What a nanobody needs to bind Pucciniales prefoldin subunit 1

The target is prefoldin subunit 1 from Pucciniales, possibly one domain of the full protein: MSNDQQNDEIRNILGQLQRQARDVTRELTRCRAELGHKVRVARQSSLTLTELNKLATGDIRFYQPVGKMFMLKSRTSIDDGLKTKQKSAEDDVNKLITRIKSLEAEVEANQRALKEIVRSIDMESRPV

The starting binder is a 112-residue nanobody: EVQLVESGGGLVQAGGSLRLSCVASGITISGNILAWYRQPPGNERDWVATILFVETFYADSVKGRFTVSRDNAKNTLYLQMNSLEPEDTATYYCWDRTNRIWGQGTLVTVSS

Backbone model:
């Protein structure tokens, strides 16, 4: 009688822990993939800036695609655009790292709660 | 010597709010698996909510309306009940699953 109600409690808690674990793992996978992408963008922008710095000054014209057209841009405008792109990617990386650490903590909390629930079941079944 | 004592029950109108307390003596509740159960008149004791560390779990019938919490410094478990309905009428018990101790219960009556 009371054991049936306590079994319903445990089933509900385990079901909620399982759902939480699935949701957090899915979000963690998504954040880790996005982190990898943003790191590559930041590195690509940095490498491009380094190569542009090797170019001689003078009558070199730079064109950037804008949709299906090209826009003439100064070297300073190209450098500033790349620096902005690099900074934005680095900021996104920092936000993602913080989010990933938070999600990893949620995984650990979920695992700890599961361990304690299982431990309480083992103690319930011990002989008197 | 070891006991859990509920308080805060009473008569409240539908749509109202009530906060239950469960004070532990003779034991420390920090780190324990703590729960609220309720027994409607003439029915079996039903699970309401459980707290484990900072994680909280609720029966579907009370999710979004009830909030379980605890204050380890005061050795007290709480149940905040909002948007109360007549079917919430029951004797509410606190349960320390870790030590397997029931409280004495506090009656909540919700009038229409």
């Amino acid at each position: 009688m009371s054991n049936d109600q306590q079994n319903d409690e445990i089933r509900n808690i385990l079901g909620q822990l399982q759902r939480q674990a699935r949701d957090v793992t899915r979000e963690l996978t998504r954040c880790r993939a996005e982190l990898g992408h943003k790191v590559r963008v930041a590195r690509q922008s940095s490498l491009t800036l380094t190569e542009l710095n090797k170019l001689a000054t003078g009558d070199i014209r730079f064109y950037q695609p804008v949709g299906k057209m090209f826009m003439l841009k100064s070297r300073t405008s190209i450098d500033d655009g790349l620096k902005t792109k690099q900074k934005s990617a680095e900021d996104d990386v920092n936000k993602l790292i913080t989010r990933i650490k938070s999600l990893e903590a949620e995984v650990e909390a979920n695992q700890r709660a599961l361990k304690e629930i299982v431990r309480s079941i083992d103690m319930e079944s011990r002989p008197v | 010597e070891v006991q859990l004592v509920e308080s805060g029950g009473g008569l409240v109108q539908a749509g109202g709010s009530l906060r239950l307390s469960c004070v532990a003596s003779g034991i420390t509740i920090s780190g324990n698996i703590l729960a609220w159960y309720r027994q409607p008149p003439g029915n079996e004791r039903d699970w309401v909510a459980t707290i484990l560390f900072v994680e909280t779990f609720y029966a579907d019938s009370v999710k979004g309306r009830f909030t379980v919490s605890r204050d380890n410094a005061k050795n007290t478990l709480y149940l905040q009940m909002n948007s109360l309905e007549p079917e919430d009428t029951a004797t509410y018990y606190c349960w320390d699953r870790t030590n397997r101790i029931w409280g004495q219960g506090t009656l909540v009556t919700v009038s229409s």

The site lies on two helical stretches near the target's ends. Its hydrophobic residues, Ile10, Ile13, Leu17, Ala113 and Ile117, are accompanied by polar ones such as Gln6, Glu9, Gln16, Glu116, Ser120 and Glu124. The nanobody meets them with its three binding loops (CDR1 to CDR3) and part of its framework. Numbering runs sequentially along each chain rather than by an antibody scheme, and every residue named from 30 to 102 is the binder's.

All structures and binding effects here are computed predictions, not measurements. Each variant is made from and compared with the working design, the best one so far.

The first variant changes Phe53 to Leu in CDR2, where the ring lies against the target's Arg112 and Glu116. Predicted binding is stronger, and this becomes the working design. Leu53 forms a backbone hydrogen bond to Glu116, and binder Glu55 now touches Ala113. A smaller side chain may let the loop settle closer to the helix.

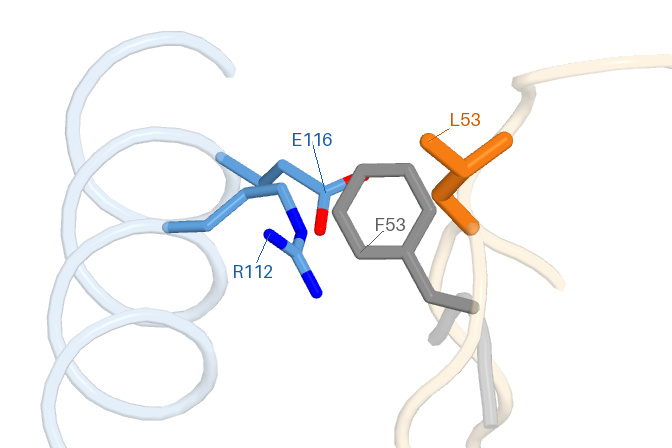
Phe53 to Leu beside target Arg112 and Glu116, with the old side chain gray, the new one orange and target residues blue. In every panel, a dashed line is a polar contact in that particular model; the discussion ignores those that don't recur across predictions.

Next come Asn32 to Pro in CDR1, with Glu55 to Thr and Phe57 to Leu in CDR2. Asn32 has no steady contact, Glu55 touches target Ala113, and Phe57 covers Ile13, Gln16 and Leu17. The model rates this variant more likely to bind, so all three changes are kept. The binder shifts: Pro32 meets Glu116, Thr55 hydrogen-bonds to Asn110, and Leu57 lies against Leu17 and Gln20, while the framework gives up contacts with Gln5 and Asn12. Removing a charge from beside Ala113 may help, but no single change can be credited.

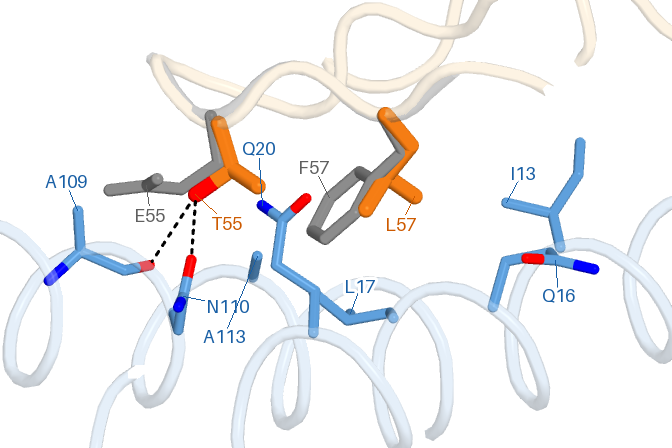
Phe57 to Leu and Glu55 to Thr, with target Ile13, Leu17, Gln20, Asn110 and Ala113.

The following variant combines Leu53 to Phe, Leu57 to Arg and, in CDR3, Arg100 to Lys. Leu53 now rests on the target's Arg112 and Glu116, and Leu57 on Leu17 and Gln20. Arg100 hydrogen-bonds to Asn3, touches Gln6 and forms a salt bridge with Glu124. Predicted binding is much weaker, with no reliable placement of the binder. Undoing the first change may contribute, as may putting a charge against Leu17.

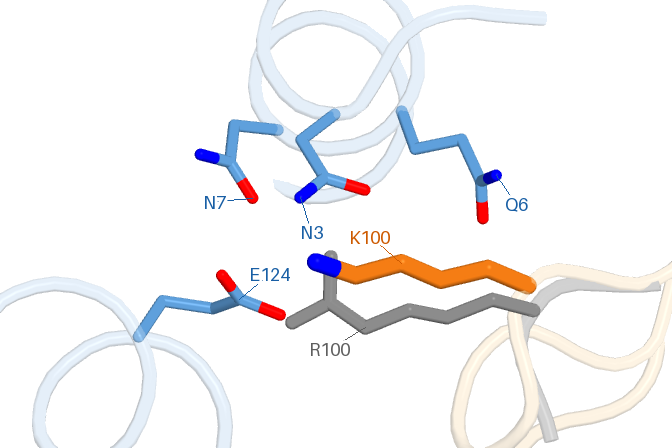
Arg100 to Lys, with target Asn3, Gln6, Asn7 and Glu124.

Pro32 to His is then paired with Trp95 to Lys. The proline touches target Glu116, while the CDR3 tryptophan hydrogen-bonds to Gln6 and packs against it and Ile10. By the model, binding becomes far less likely, and no clear arrangement emerges. Lysine lacks tryptophan's broad, flat surface, a plausible cost, although losing the proline could also matter.

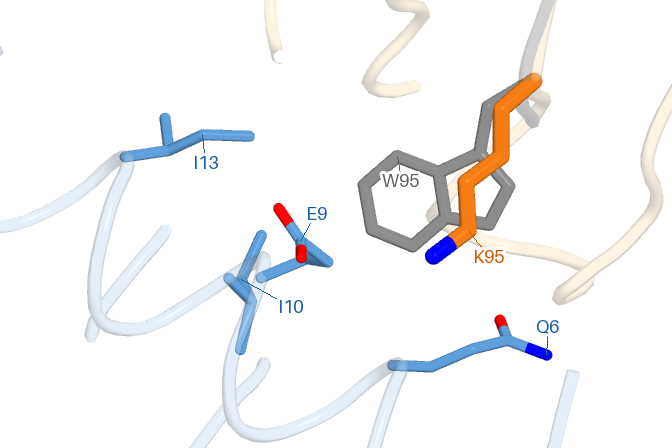
Trp95 to Lys, with target Gln6, Glu9, Ile10 and Ile13.

Two CDR2 changes follow, Leu52 to Val and Thr55 to Tyr. Leu52 contacts the target's Ala113, Glu116 and Ile117, and Thr55 has its hydrogen bond to Asn110. The result is much weaker predicted binding. Val52 keeps the same partners, and Tyr55 reaches Leu17, Ala109 and Ala113 while hydrogen-bonding to Gln20 and Asn110. Binder Thr56 loses its backbone bond to Gln20, but the contacts hardly explain so large a drop. More contacts need not mean a better fit.

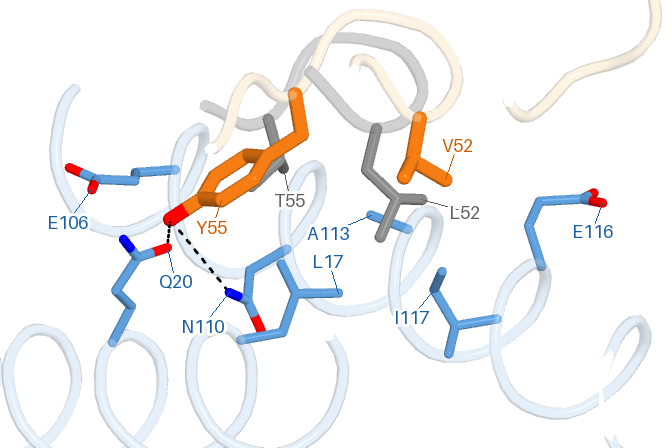
Thr55 to Tyr and Leu52 to Val, with target Leu17, Gln20, Asn110, Ala113 and Ile117.

Another variant makes Pro32 to Asn and Arg100 to His, replacing the residues that touch target Glu116 and pair with Glu124, respectively. This design is far less likely to bind, by the model, which cannot place it with confidence. Histidine is shorter than arginine and mostly uncharged, so it probably cannot keep the salt bridge. Losing proline may also loosen CDR1.

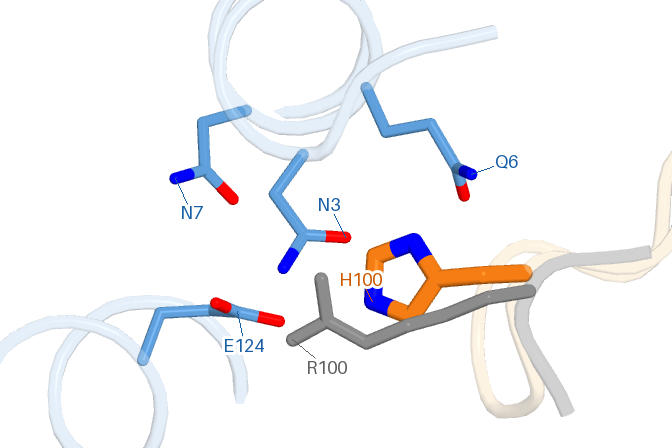
Arg100 to His, with target Asn3, Gln6, Asn7 and Glu124.

Ile33 to Arg is tried alone. This CDR1 isoleucine touches target Ile10 and Ile117, bridging the two helices. Predicted binding falls sharply, and no dependable complex is found. The likely reason is that a long, charged side chain fits poorly between two hydrophobic ones.

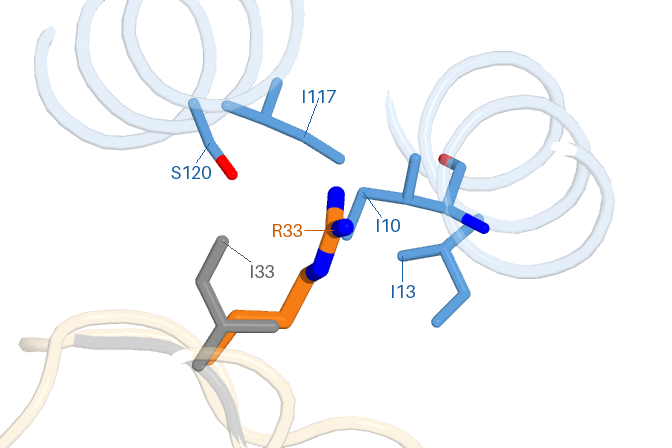
Ile33 to Arg, with target Ile10, Ile13, Ile117 and Ser120.

The next variant touches each loop, with Ile33 to Phe, Leu52 to Phe and Arg97 to Gln. Ile33 and Leu52 share target Ile117. Arg97 hydrogen-bonds to Asn7 and Ser120, lies against Ile10 and makes a salt bridge with Glu124. The model finds binding much less likely and leaves the binder's position uncertain. Two rings may crowd Ile117, and neutral glutamine cannot form the salt bridge.

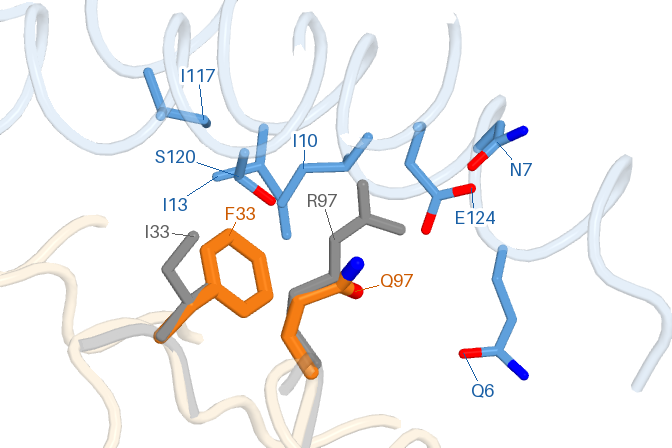
Arg97 to Gln and Ile33 to Phe, with target Asn7, Ile10, Ile117, Ser120 and Glu124.

Arg97 to Gln then appears with Thr55 to Arg and Thr56 to Asn. Besides Arg97's network, this involves Thr55's hydrogen bond to target Asn110 and Thr56's backbone bond to Gln20. Predicted binding is far weaker, without a trustworthy structure. Both variants with Gln97 fare badly, which suggests the arginine matters, though neither isolates it.

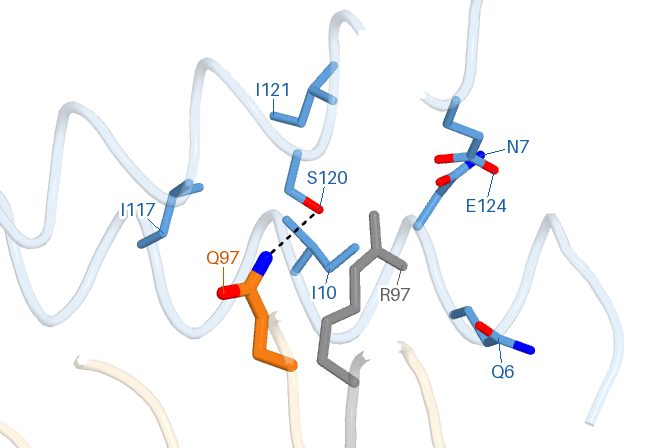
Arg97 to Gln, with target Asn7, Ile10, Ser120 and Glu124.

Leu53 to Pro and Leu57 to Phe replace the CDR2 leucines, one on target Arg112 and Glu116, the other on Leu17 and Gln20. Binding is much less likely, by the model. The binder shifts, Pro53 has no lasting contact, and Phe57 returns to Ile13, Gln16 and Leu17. In CDR1, Pro32 loses Glu116 and Ile33 loses Ile10. Proline may distort CDR2, or the ring may favor a poorer orientation.

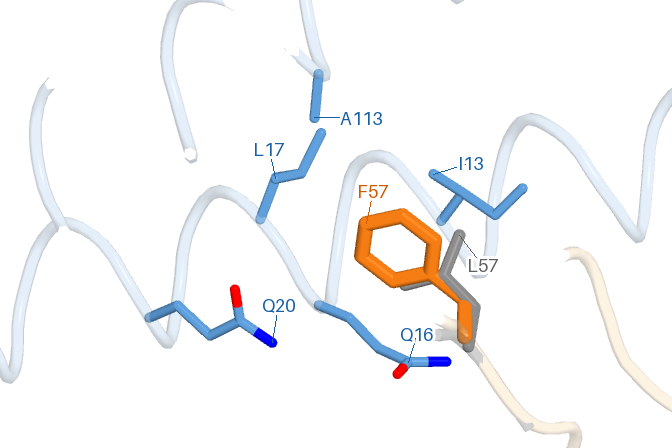
Leu57 to Phe, with target Ile13, Gln16, Leu17 and Gln20.

Leu57 to Gly removes the side chain that covers target Leu17 and Gln20. On its own, this makes predicted binding much weaker, and the model settles on no arrangement. Glycine probably leaves Leu17 uncovered and makes the loop more flexible.

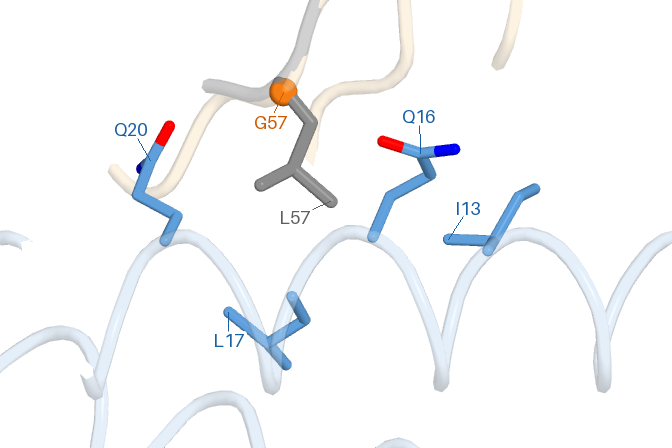
Leu57 to Gly, with target Ile13, Gln16, Leu17 and Gln20.

Val54 to Ala shortens a CDR2 residue that only grazes target Ala109. Predicted binding is essentially unchanged, and the working design keeps its valine. Alanine makes the same marginal contact, and binder Trp95 picks up Glu9. This side chain seems to contribute little.

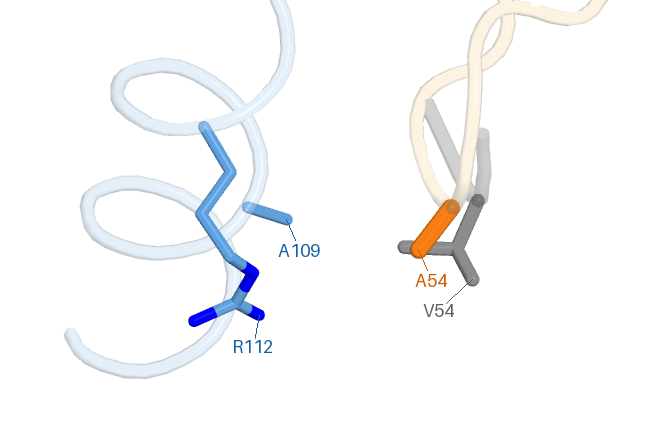
Val54 to Ala, with target Ala109 and Arg112.

Ser30 to Ala in CDR1 comes with Leu52 to Ile. Ser30 has no steady partner, while Leu52 touches target Ala113, Glu116 and Ile117. Here predicted binding is stronger, and both changes enter the working design. Ala30 also has no steady contact. Ile52 keeps Ala113 and Ile117, while Ile33 gains Glu116, Leu57 gains Gln16 and Trp95 gains Glu9. Isoleucine's shape may suit this hydrophobic patch better, though an indirect effect of Ala30 cannot be excluded.

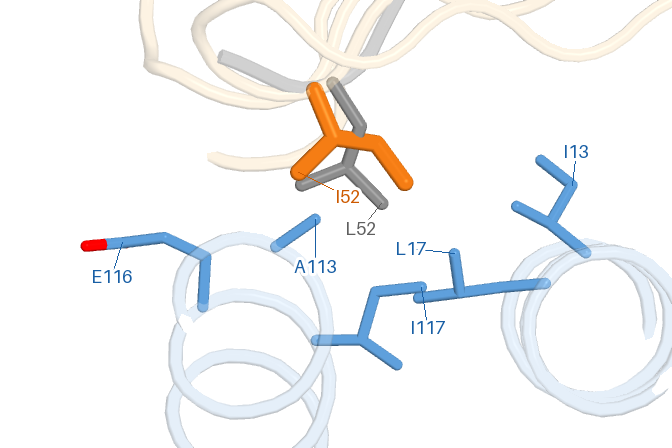
Leu52 to Ile, with target Ala113, Glu116 and Ile117.

Thr55 to Asp is combined with Arg97 to Tyr. Thr55 now hydrogen-bonds to target Asn110 and the backbone of Ala109, and touches Ala113. Arg97 still links Asn7, Ser120 and Glu124. The model judges binding far less likely and offers no convincing placement. Aspartate puts a charge back near Ala113 and tyrosine removes the one facing Glu124, so either could be responsible.

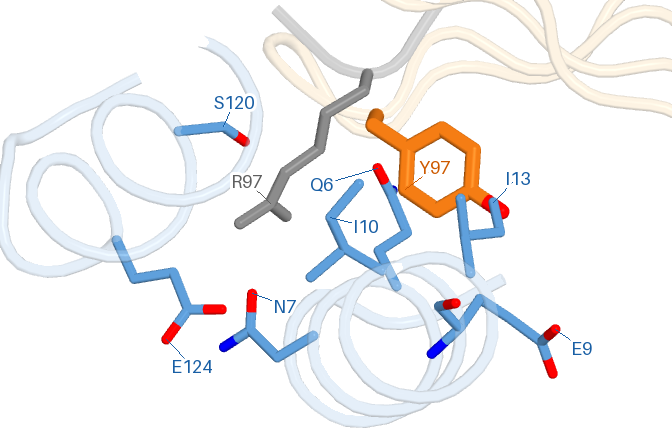
Arg97 to Tyr, with target Asn7, Ile10, Ser120 and Glu124.

Ile52 to Trp, Leu57 to Ile and Arg100 to Lys are made together. Ile52 sits on target Ala113 and Ile117, and Leu57 on Gln16, Leu17 and Gln20. Arg100 now hydrogen-bonds to the backbone of Met123 and touches Val128. Predicted binding is far weaker, and the complex is poorly defined. Tryptophan may be too bulky for this patch, but the two milder changes could contribute.

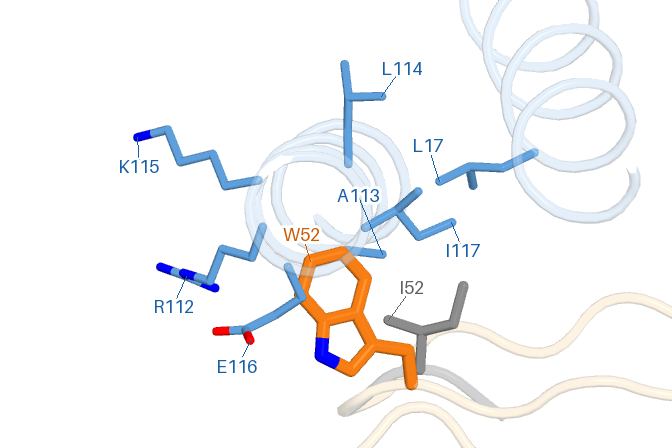
Ile52 to Trp, with target Leu17, Ala113, Glu116 and Ile117.

Leu53 to Tyr puts a ring where leucine touches target Arg112 and Glu116. Predicted binding is weaker, so leucine stays. Tyr53 keeps both partners and adds a hydrogen bond to Glu116, but binder Ile33 loses Ile10 and Ile117, and framework Tyr37 loses its hydrogen bond to Glu9. As with the original phenylalanine, a ring here may keep the binder from seating well.

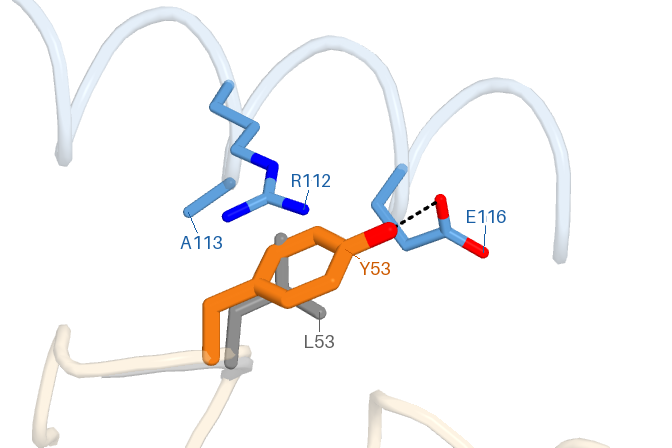
Leu53 to Tyr, with target Arg112, Ala113 and Glu116.

The best design overall carries Ser30 to Ala, Asn32 to Pro, Leu52 to Ile, Phe53 to Leu, Glu55 to Thr and Phe57 to Leu. Its predicted binding is much stronger than the starting nanobody's, and its interface is modelled with confidence. Its sequence is: EVQLVESGGGLVQAGGSLRLSCVASGITIAGPILAWYRQPPGNERDWVATIILVTTLYADSVKGRFTVSRDNAKNTLYLQMNSLEPEDTATYYCWDRTNRIWGQGTLVTVSS

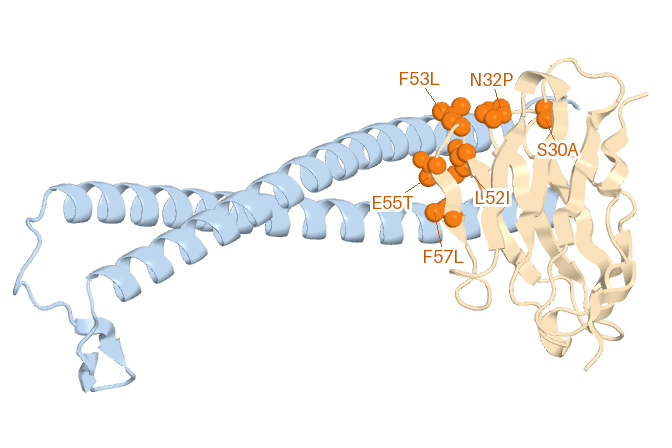
The final complex, with the target pale blue, the binder pale orange and side chains that differ from the start as orange spheres.

For this target, the predictions favor medium-sized aliphatic side chains on the helices: binder Ile33 across target Ile10 and Ile117, Ile52 on Ala113 and Ile117, Leu53 against Arg112 and Glu116, and Leu57 over Leu17. Changes tested alone support the choices at 33, 53 and 57, while position 54 tolerates valine or alanine.

On evidence from combined changes, they also favor Pro32 beside target Glu116, a small, neutral Thr55 bonding to Asn110, Trp95 against Gln6, Arg97 joining Asn7, Ser120 and Glu124, and Arg100 near Met123. Framework Tyr37 and Trp47, never varied, complete the surface at target Glu9, Ile13 and Gln16.

The predictions argue against a charge at binder position 33, glycine at 57 and aromatic rings at 53. Less certainly, they disfavor rings at 33, 52, 55 and 57, charges at 55 and 57, and replacing either CDR3 arginine. An extra hydrogen bond is no gain, by the model, when the hydrophobic packing is lost along the way.